Researcher: The target is the phosphocarrier protein HPr from Bacillales: MIRFTVEVTVSGGLHARPASVLVNLLNGYRSTAKMIYNNKQANGKSILSVMALGVKTGDELTFEIDGEDEKQAVADVRALFERNFAI

The starting nanobody, numbered sequentially rather than by an antibody scheme, is: QVQLVETGGGLVQPGGSLRLSCTASGFTVSRYNMYWVRQAPGKGLEWLSEILPDEDEKSYADSVKGRFTISRDNAKNTLYLQMNSLQPDDTAVYFCAKLGPGYGSPFGLYFYWGQGTQVTVSS

Here is the predicted structure of the unmutated complex.
Amino acid sequence: MIRFTVEVTVSGGLHARPASVLVNLLNGYRSTAKMIYNNKQANGKSILSVMALGVKTGDELTFEIDGEDEKQAVADVRALFERNFAI
Amino acid sequence: QVQLVETGGGLVQPGGSLRLSCTASGFTVSRYNMYWVRQAPGKGLEWLSEILPDEDEKSYADSVKGRFTISRDNAKNTLYLQMNSLQPDDTAVYFCAKLGPGYGSPFGLYFYWGQGTQVTVSS
């Protein structure tokens, strides 16, 4: 299990579009992904769960990724946030 | 080709029930995150329900919890939304959606979308 934090710089926070990109990425891995924000938790493979966190731009967001492919999943999630969900 | 076709909409009295169907082609419904989403006149998208491949884990927006039920039939490759206790505020176009890199859809948003089915709740 790898625990790490990212800064959310995407305008409007994790609304439907960035949330769908993140959830689709995580669904490509066997690892489980838990997201933690302001004492709330979300299943990173559920768009409704992710959007319910209410993540705001400029805040920090914590992931706990656990499984056989956790290292690749962590690397890809970090890269997604670093490129600010740019397509 | 991923295609989604919603049916089952119509006019219903307050307190009534409807069952929406979404027939999928080009993919297996049970293997992907599937969604029901609605758009009321002059409003944005409201994400109503989600069903995950893993043991059919289901989630609902607070506005429909206890009244709406998402399900799927793998033999028919079809997603359902059972809607009970319908009220005028439930009037909207209802869309079925699949998570993935959709293009040419009405909303985009990294989804494939059906054309929608109209639900009208009125006396």
């Amino acid at each position: 299990m790898i625990r790490f934090t990212v800064e959310v710089t995407v305008s409007g926070g994790l609304h439907a579009r960035p949330a769908s990109v993140l959830v689709n990425l995580l669904n490509g891995y066997r690892s489980t992904a838990k997201m933690i924000y302001n004492n709330k938790q979300a299943n990173g493979k559920s768009i409704l769960s992710v959007m319910a966190l209410g993540v705001k731009t400029g805040d920090e967001l914590t992931f706990e990724i656990d499984g056989e492919d956790e290292k690749q999943a962590v690397a890809d999630v970090r890269a997604l946030f670093e490129r600010n969900f740019a397509i | 080709q991923v295609q989604l076709v919603e049916t089952g909409g119509g006019l219903v009295q307050p307190g009534g029930s409807l069952r929406l169907s979404c027939t999928a082609s080009g993919f297996t419904v049970s293997r992907y995150n599937m969604y029901w989403v609605r758009q009321a006149p002059g409003k944005g998208l409201e994400w109503l329900s989600e069903i995950l491949p893993d043991e059919d884990e289901k989630s609902y927006a607070d506005s429909v919890k206890g009244r709406f039920t998402i399900s799927r039939d793998n033999a028919k490759n079809t997603l359902y939304l059972q809607m009970n206790s319908l009220q005028p505020d439930d009037t909207a176009v209802y869309f079925c959606a699949k998570l993935g890199p959709g293009y040419g859809s009405p909303f985009g948003l990294y989804f494939y979308w059906g054309q929608g089915t109209q639900v009208t709740v009125s006396s």

Modeller: All structures and binding outcomes here are computed predictions, not measurements.

Researcher: How would you categorise G102Y in the binder's CDR3: affinity-enhancing, affinity-reducing or affinity-neutral?

Modeller: Predicted to be affinity-reducing. G102 has no consistent contact with the target, and the tyrosine variant cannot be placed reliably, so contacts do not explain the loss.

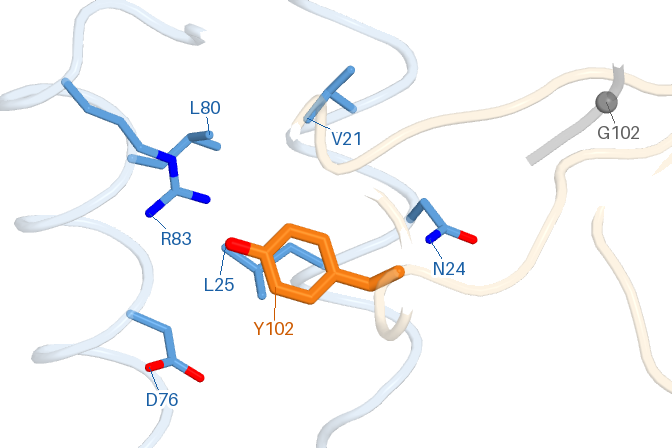
G102Y is overlaid on the earlier pose near target V21, N24 and L25, with the old side chain gray, the new one orange and target residues blue. These views use one predicted model apiece and draw its polar contacts as dashes; the discussion ignores those that don't recur across predictions.

Researcher: What's the likely effect of Y103R, next along the loop?

Modeller: Likely a loss in binding. The replacement adds positive charge where Y103 has no steady target partner. The variant's pose is uncertain, which leaves the cause open.

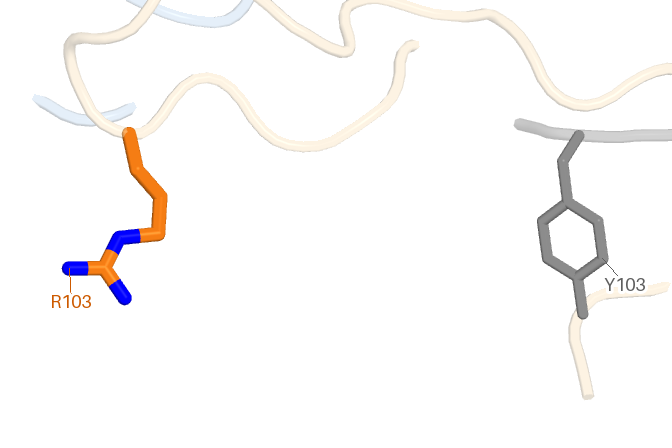
Y103R is overlaid on the earlier pose, with no target residue close enough to draw.

Researcher: Which direction does binding move with E50Q in CDR2 and L109I in CDR3?

Modeller: Sharply downward, by prediction. Binder E50 hydrogen-bonds to target S46 and the backbone of I47, and rests against S46 and L48. Binder L109 only grazes target R17 and S20. The variant has no dependable pose. Neutral glutamine may accept those bonds less well than a carboxylate, but neither replacement is isolated.

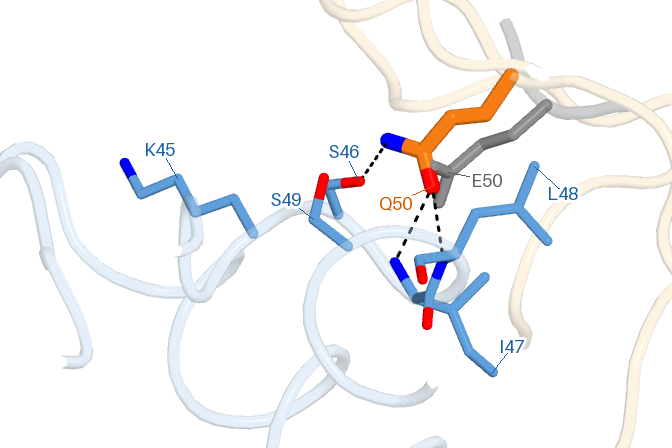
E50Q is shown beside target S46, I47 and L48.

Researcher: How would you categorise N33R in CDR1 with L99R in CDR3?

Modeller: Strongly affinity-reducing in the model. Binder N33 hydrogen-bonds to target N27 and the backbone of K45, while binder L99 lies against the target helix at S20, V23 and N24. Two long, charged arginines may crowd this area, though no reliable pose confirms it.

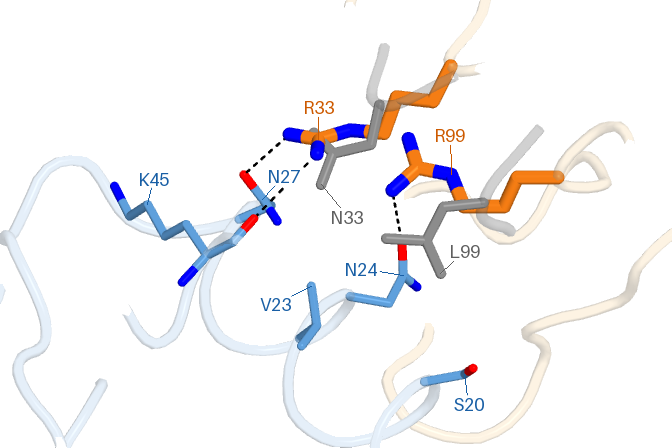
N33R and L99R are shown near target S20, V23, N24, N27 and K45.

Researcher: What's the likely effect of L52N in CDR2 together with L99Y?

Modeller: Likely a loss in binding. Binder L52 sits against target K45 and S46. Asparagine offers less nonpolar surface there, and tyrosine adds bulk at 99. Either might hurt, and the new contacts are unresolved.

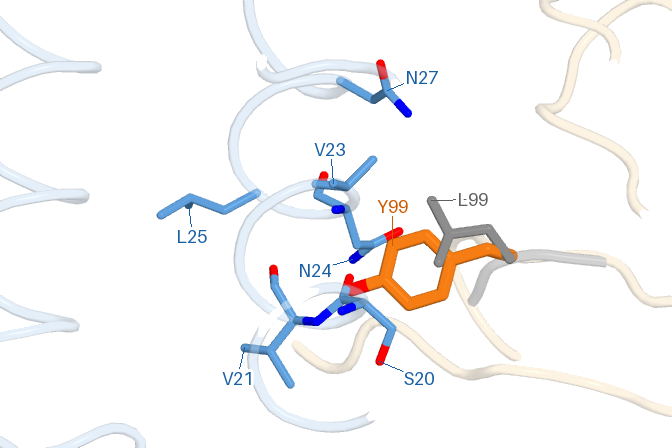
L99Y is overlaid on the earlier pose near target S20, V23 and N24.

Researcher: Which way does binding move with L99N and Y110L, both in CDR3?

Modeller: Downward, the prediction says. Binder Y110 covers target S20, V21 and N24, on the same helix that binder L99 meets. Changing both may remove packing without compensation, although the variant's placement is too uncertain to tell.

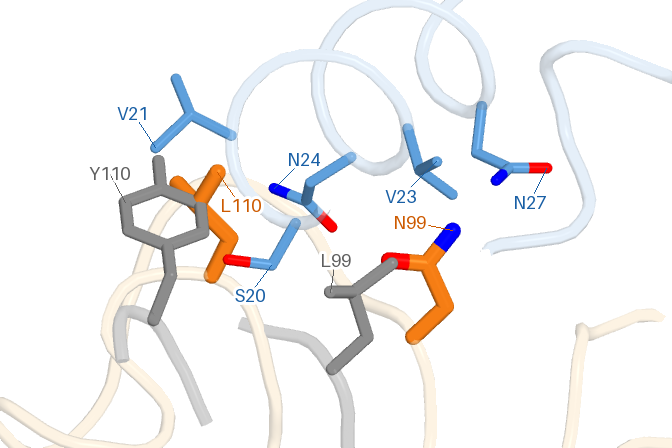
L99N and Y110L are shown with target S20, V21, V23 and N24.

Researcher: Which category fits L52N with S59E, both in CDR2?

Modeller: Affinity-reducing, as computed, with no settled pose. Binder S59 lies against target L48, a nonpolar neighbour that may suit a charged glutamate poorly. L52N now appears in two losing variants, but never alone. The starting design is still the running best.

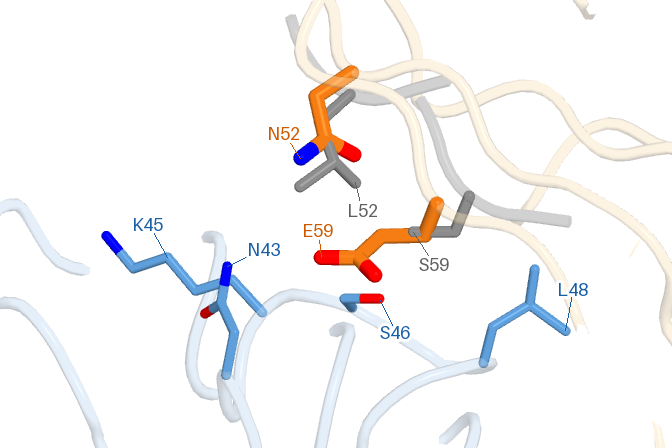
L52N and S59E are shown near target N43, K45, S46 and L48.

Researcher: What's the likely effect of Y103E?

Modeller: Likely a loss in binding. On the starting design, then, neither charge improves on this CDR3 tyrosine. With no steady old contact and no trustworthy new pose, the reason is unclear.

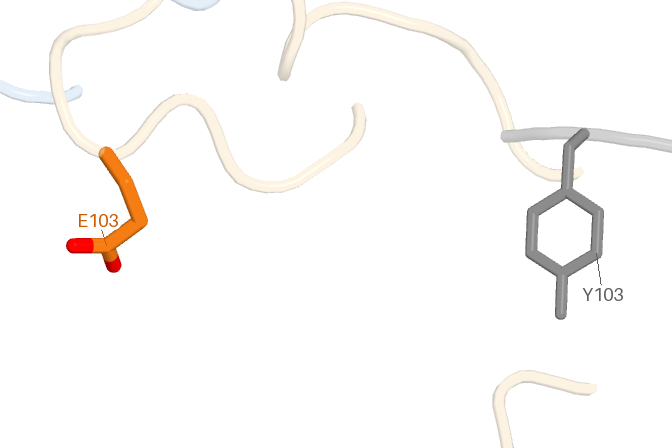
Y103E is overlaid on the earlier pose, with no target residue near enough to show.

Researcher: Which direction does binding move with L99N and its CDR3 neighbour G100N?

Modeller: Upward in the prediction, and both replacements enter the running best. Binder N99 gives up leucine's helix packing and only brushes target N27, while N100, like the glycine, skims target N24. Elsewhere, binder E50 gains a hydrogen bond to the backbone of target L48, and binder P101 settles against target N27. Binder N33 loses its bond to N27, and binder F111 leaves target I47. The gain may come from this resettling, since the asparagines themselves touch so little.

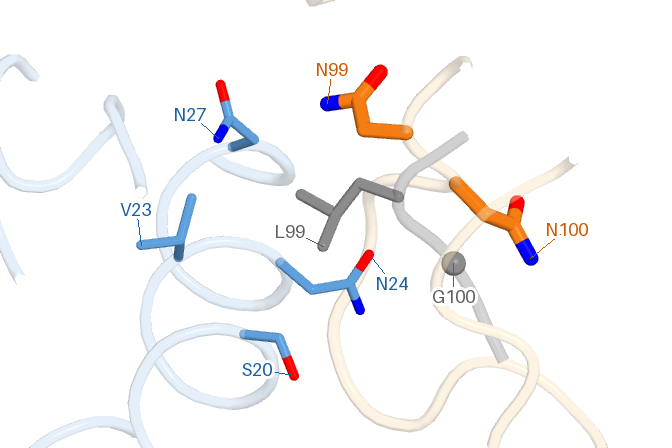
L99N and G100N are shown beside target S20, V23, N24 and N27.

Researcher: How would you categorise E50M with G102L?

Modeller: Predicted to be strongly affinity-reducing, with no reliable pose. Methionine cannot reproduce E50's hydrogen bonds to target S46 and the backbone of I47 and L48, whereas G102 only lightly meets target N24 and G28. Losing those bonds is a plausible cause, though the leucine may contribute.

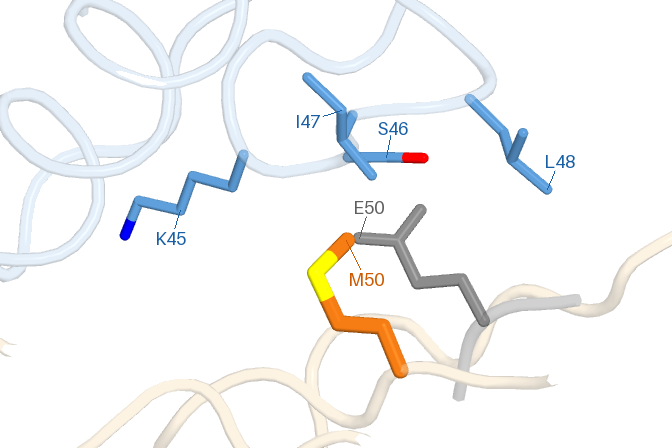
E50M is shown with target K45, S46, I47 and L48.

Researcher: What's the likely effect of combining Y103R and Y110L?

Modeller: Likely a gain in binding, and both are carried forward. Where Y103 has no steady partner, R103 lies against target D76 and forms a salt bridge with it. Binder L110 keeps tyrosine's contact with target V21 and exchanges packing against target N24 for a hydrogen bond from its own backbone. Each replacement appears in an earlier losing variant, so the surrounding loop seems to matter, and neither earns the credit alone.

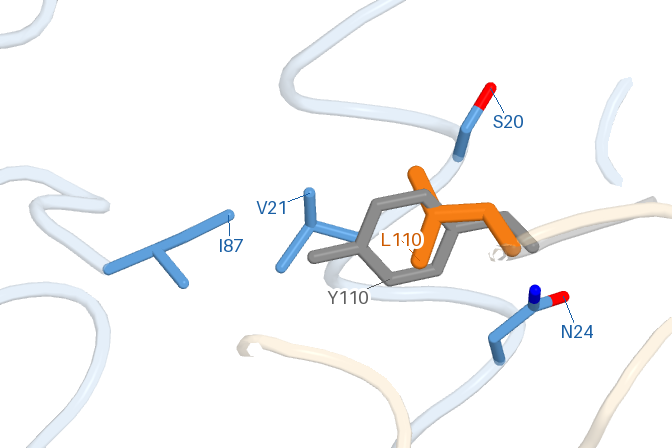
Y110L is shown near target S20, V21, N24 and I87.

Researcher: Which way does binding move with N33Q and R103T?

Modeller: Steeply downward, as modelled. Threonine cannot keep the salt bridge to target D76, and the longer glutamine may misalign N33's hydrogen bond to the backbone of target K45. Both are inferences, as the variant has no clear placement.

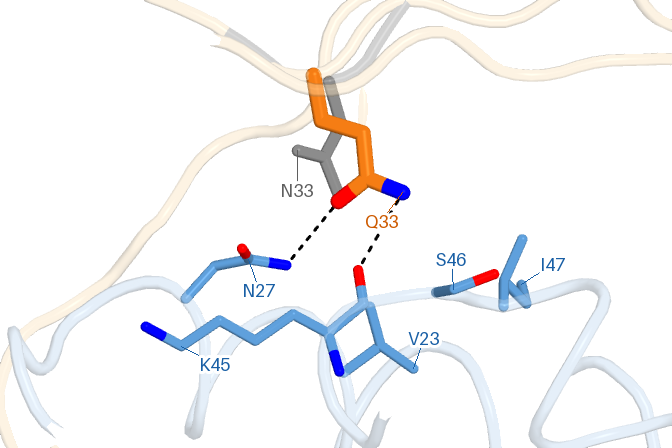
N33Q is shown near target N27, K45 and S46.

Researcher: Which category fits N99H with L110I?

Modeller: Strongly affinity-reducing, by prediction, and the pose is uncertain. Binder N99 just reaches target N24 and N27, where a ring may fit poorly. Isoleucine branches closer to the main chain than leucine and might disturb L110's backbone bond to target N24.

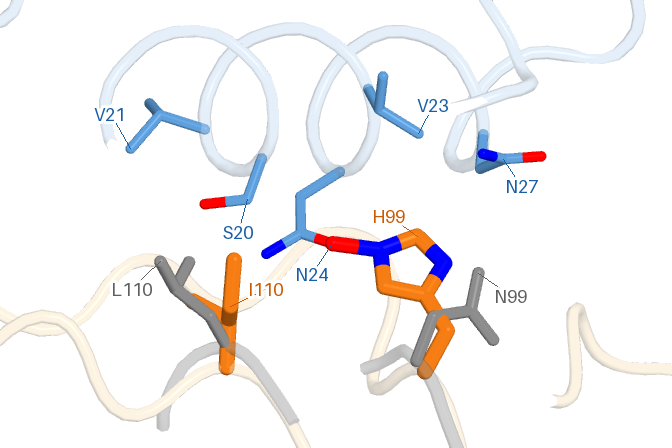
N99H and L110I are shown with target V21, N24 and N27.

Researcher: What's the likely effect of G102Y on the present running best?

Modeller: Likely a large gain in binding, so it joins the running best. Binder G102 already shares a backbone-to-backbone hydrogen bond with target N24. Tyrosine keeps it, lies across target V21, N24 and L25, and hydrogen-bonds to the backbone of V21. Binder R103 also gains a salt bridge with target D69, along with packing against target G28 and a bond to its backbone. The same replacement loses on the starting design, which suggests that the intervening changes position the loop so the ring can use this partly nonpolar patch.

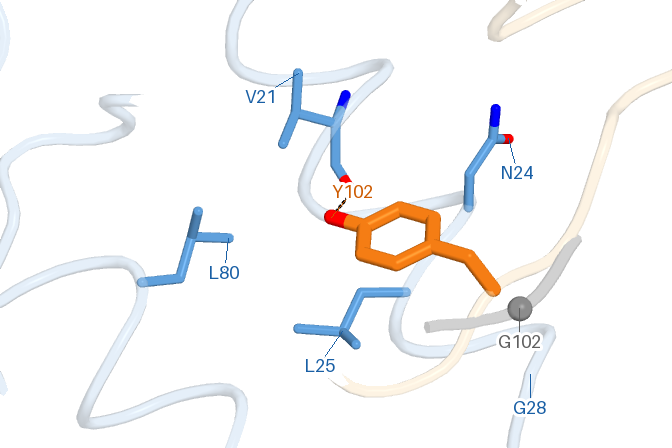
G102Y is shown beside target V21, N24, L25 and G28.

Researcher: Which direction does binding move with P101H in CDR3?

Modeller: Far downward in the model. Histidine rests against target N27 as proline does, and the backbone of binder N100 even gains a hydrogen bond to target N24, so contacts do not explain the drop. Proline's rigidity may help hold the loop's shape.

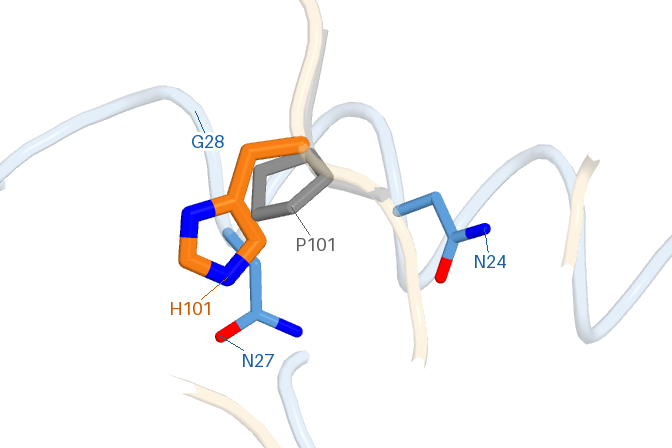
P101H is shown with target N24, N27 and G28.

Researcher: How would you categorise Y35V in CDR1?

Modeller: Computed to be strongly affinity-reducing. Binder Y35 presses against the nonpolar target I47, and the valine variant has no dependable pose. Valine may be too short to fill the ring's space.

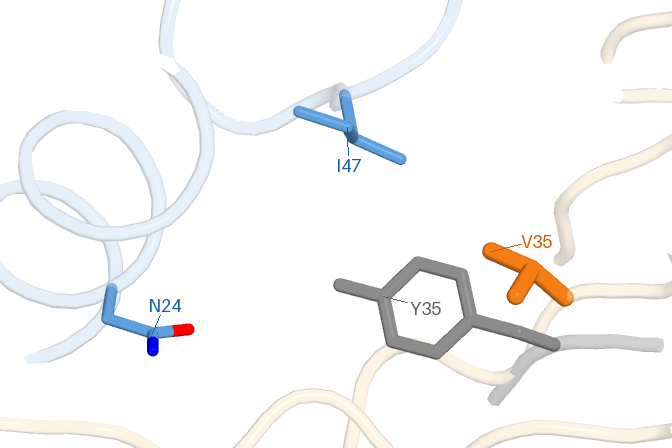
Y35V is shown near target N24 and I47.

Researcher: What's the likely effect of Y35L together with S105D in CDR3?

Modeller: Likely no real change, so neither is kept. Binder L35 only grazes target I47 and L48, but binder D105 turns serine's faint contact with target R83 into a salt bridge. Binder L110 and F111 also gain packing against target S20 and I47, respectively. These gains may offset the loss of the ring.

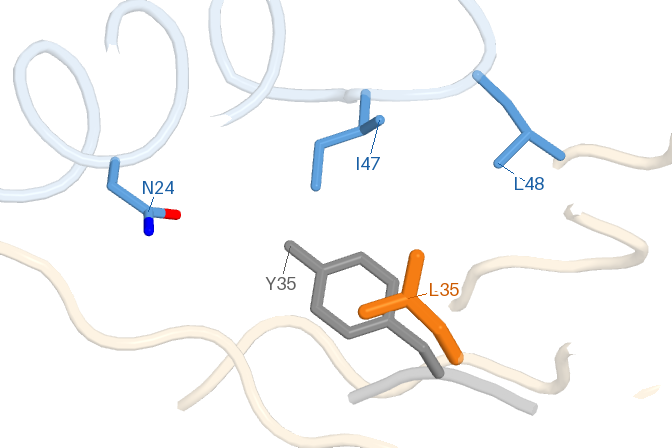
Y35L is shown near target N24, I47 and L48.

Researcher: Which design is best overall?

Modeller: The one carrying L99N, G100N, G102Y, Y103R and Y110L. It is predicted to bind far better than the start, with a confidently modelled interface: QVQLVETGGGLVQPGGSLRLSCTASGFTVSRYNMYWVRQAPGKGLEWLSEILPDEDEKSYADSVKGRFTISRDNAKNTLYLQMNSLQPDDTAVYFCAKNNPYRGSPFGLLFYWGQGTQVTVSS

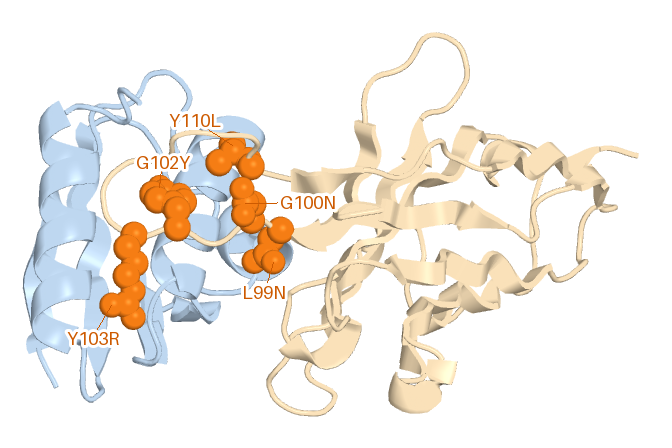
The whole final complex is shown with the target pale blue, the binder pale orange and the side chains that differ from the start as orange spheres.

Researcher: What does this target want from a binder?

Modeller: The predictions favor holding two neighbouring patches. At target K45 to L48, they favor a carboxylate at binder position 50, bonding to S46 and the backbone of I47 and L48. Around it, the binder's aromatic Y35 meets target I47, nonpolar L52 meets K45 and S46, and small S59 meets L48, while the short amide of binder N33 bonds to the K45 backbone.

Along the target helix from S20 to G28, they favor a CDR3 with proline at 101, tyrosine at 102 covering V21, N24 and L25, and arginine at 103 reaching an acidic residue. In the final model that partner is target D69, while target D76 bonds to the backbone of binder G104. The tyrosine and arginine appear in winning variants only alongside binder N99, N100 and L110, so the loop is best treated as a unit.

The predictions disfavor histidine at binder position 101 and valine at 35. Paired replacements also caution against removing the carboxylate at 50, lengthening 33 or putting bulky side chains at 99.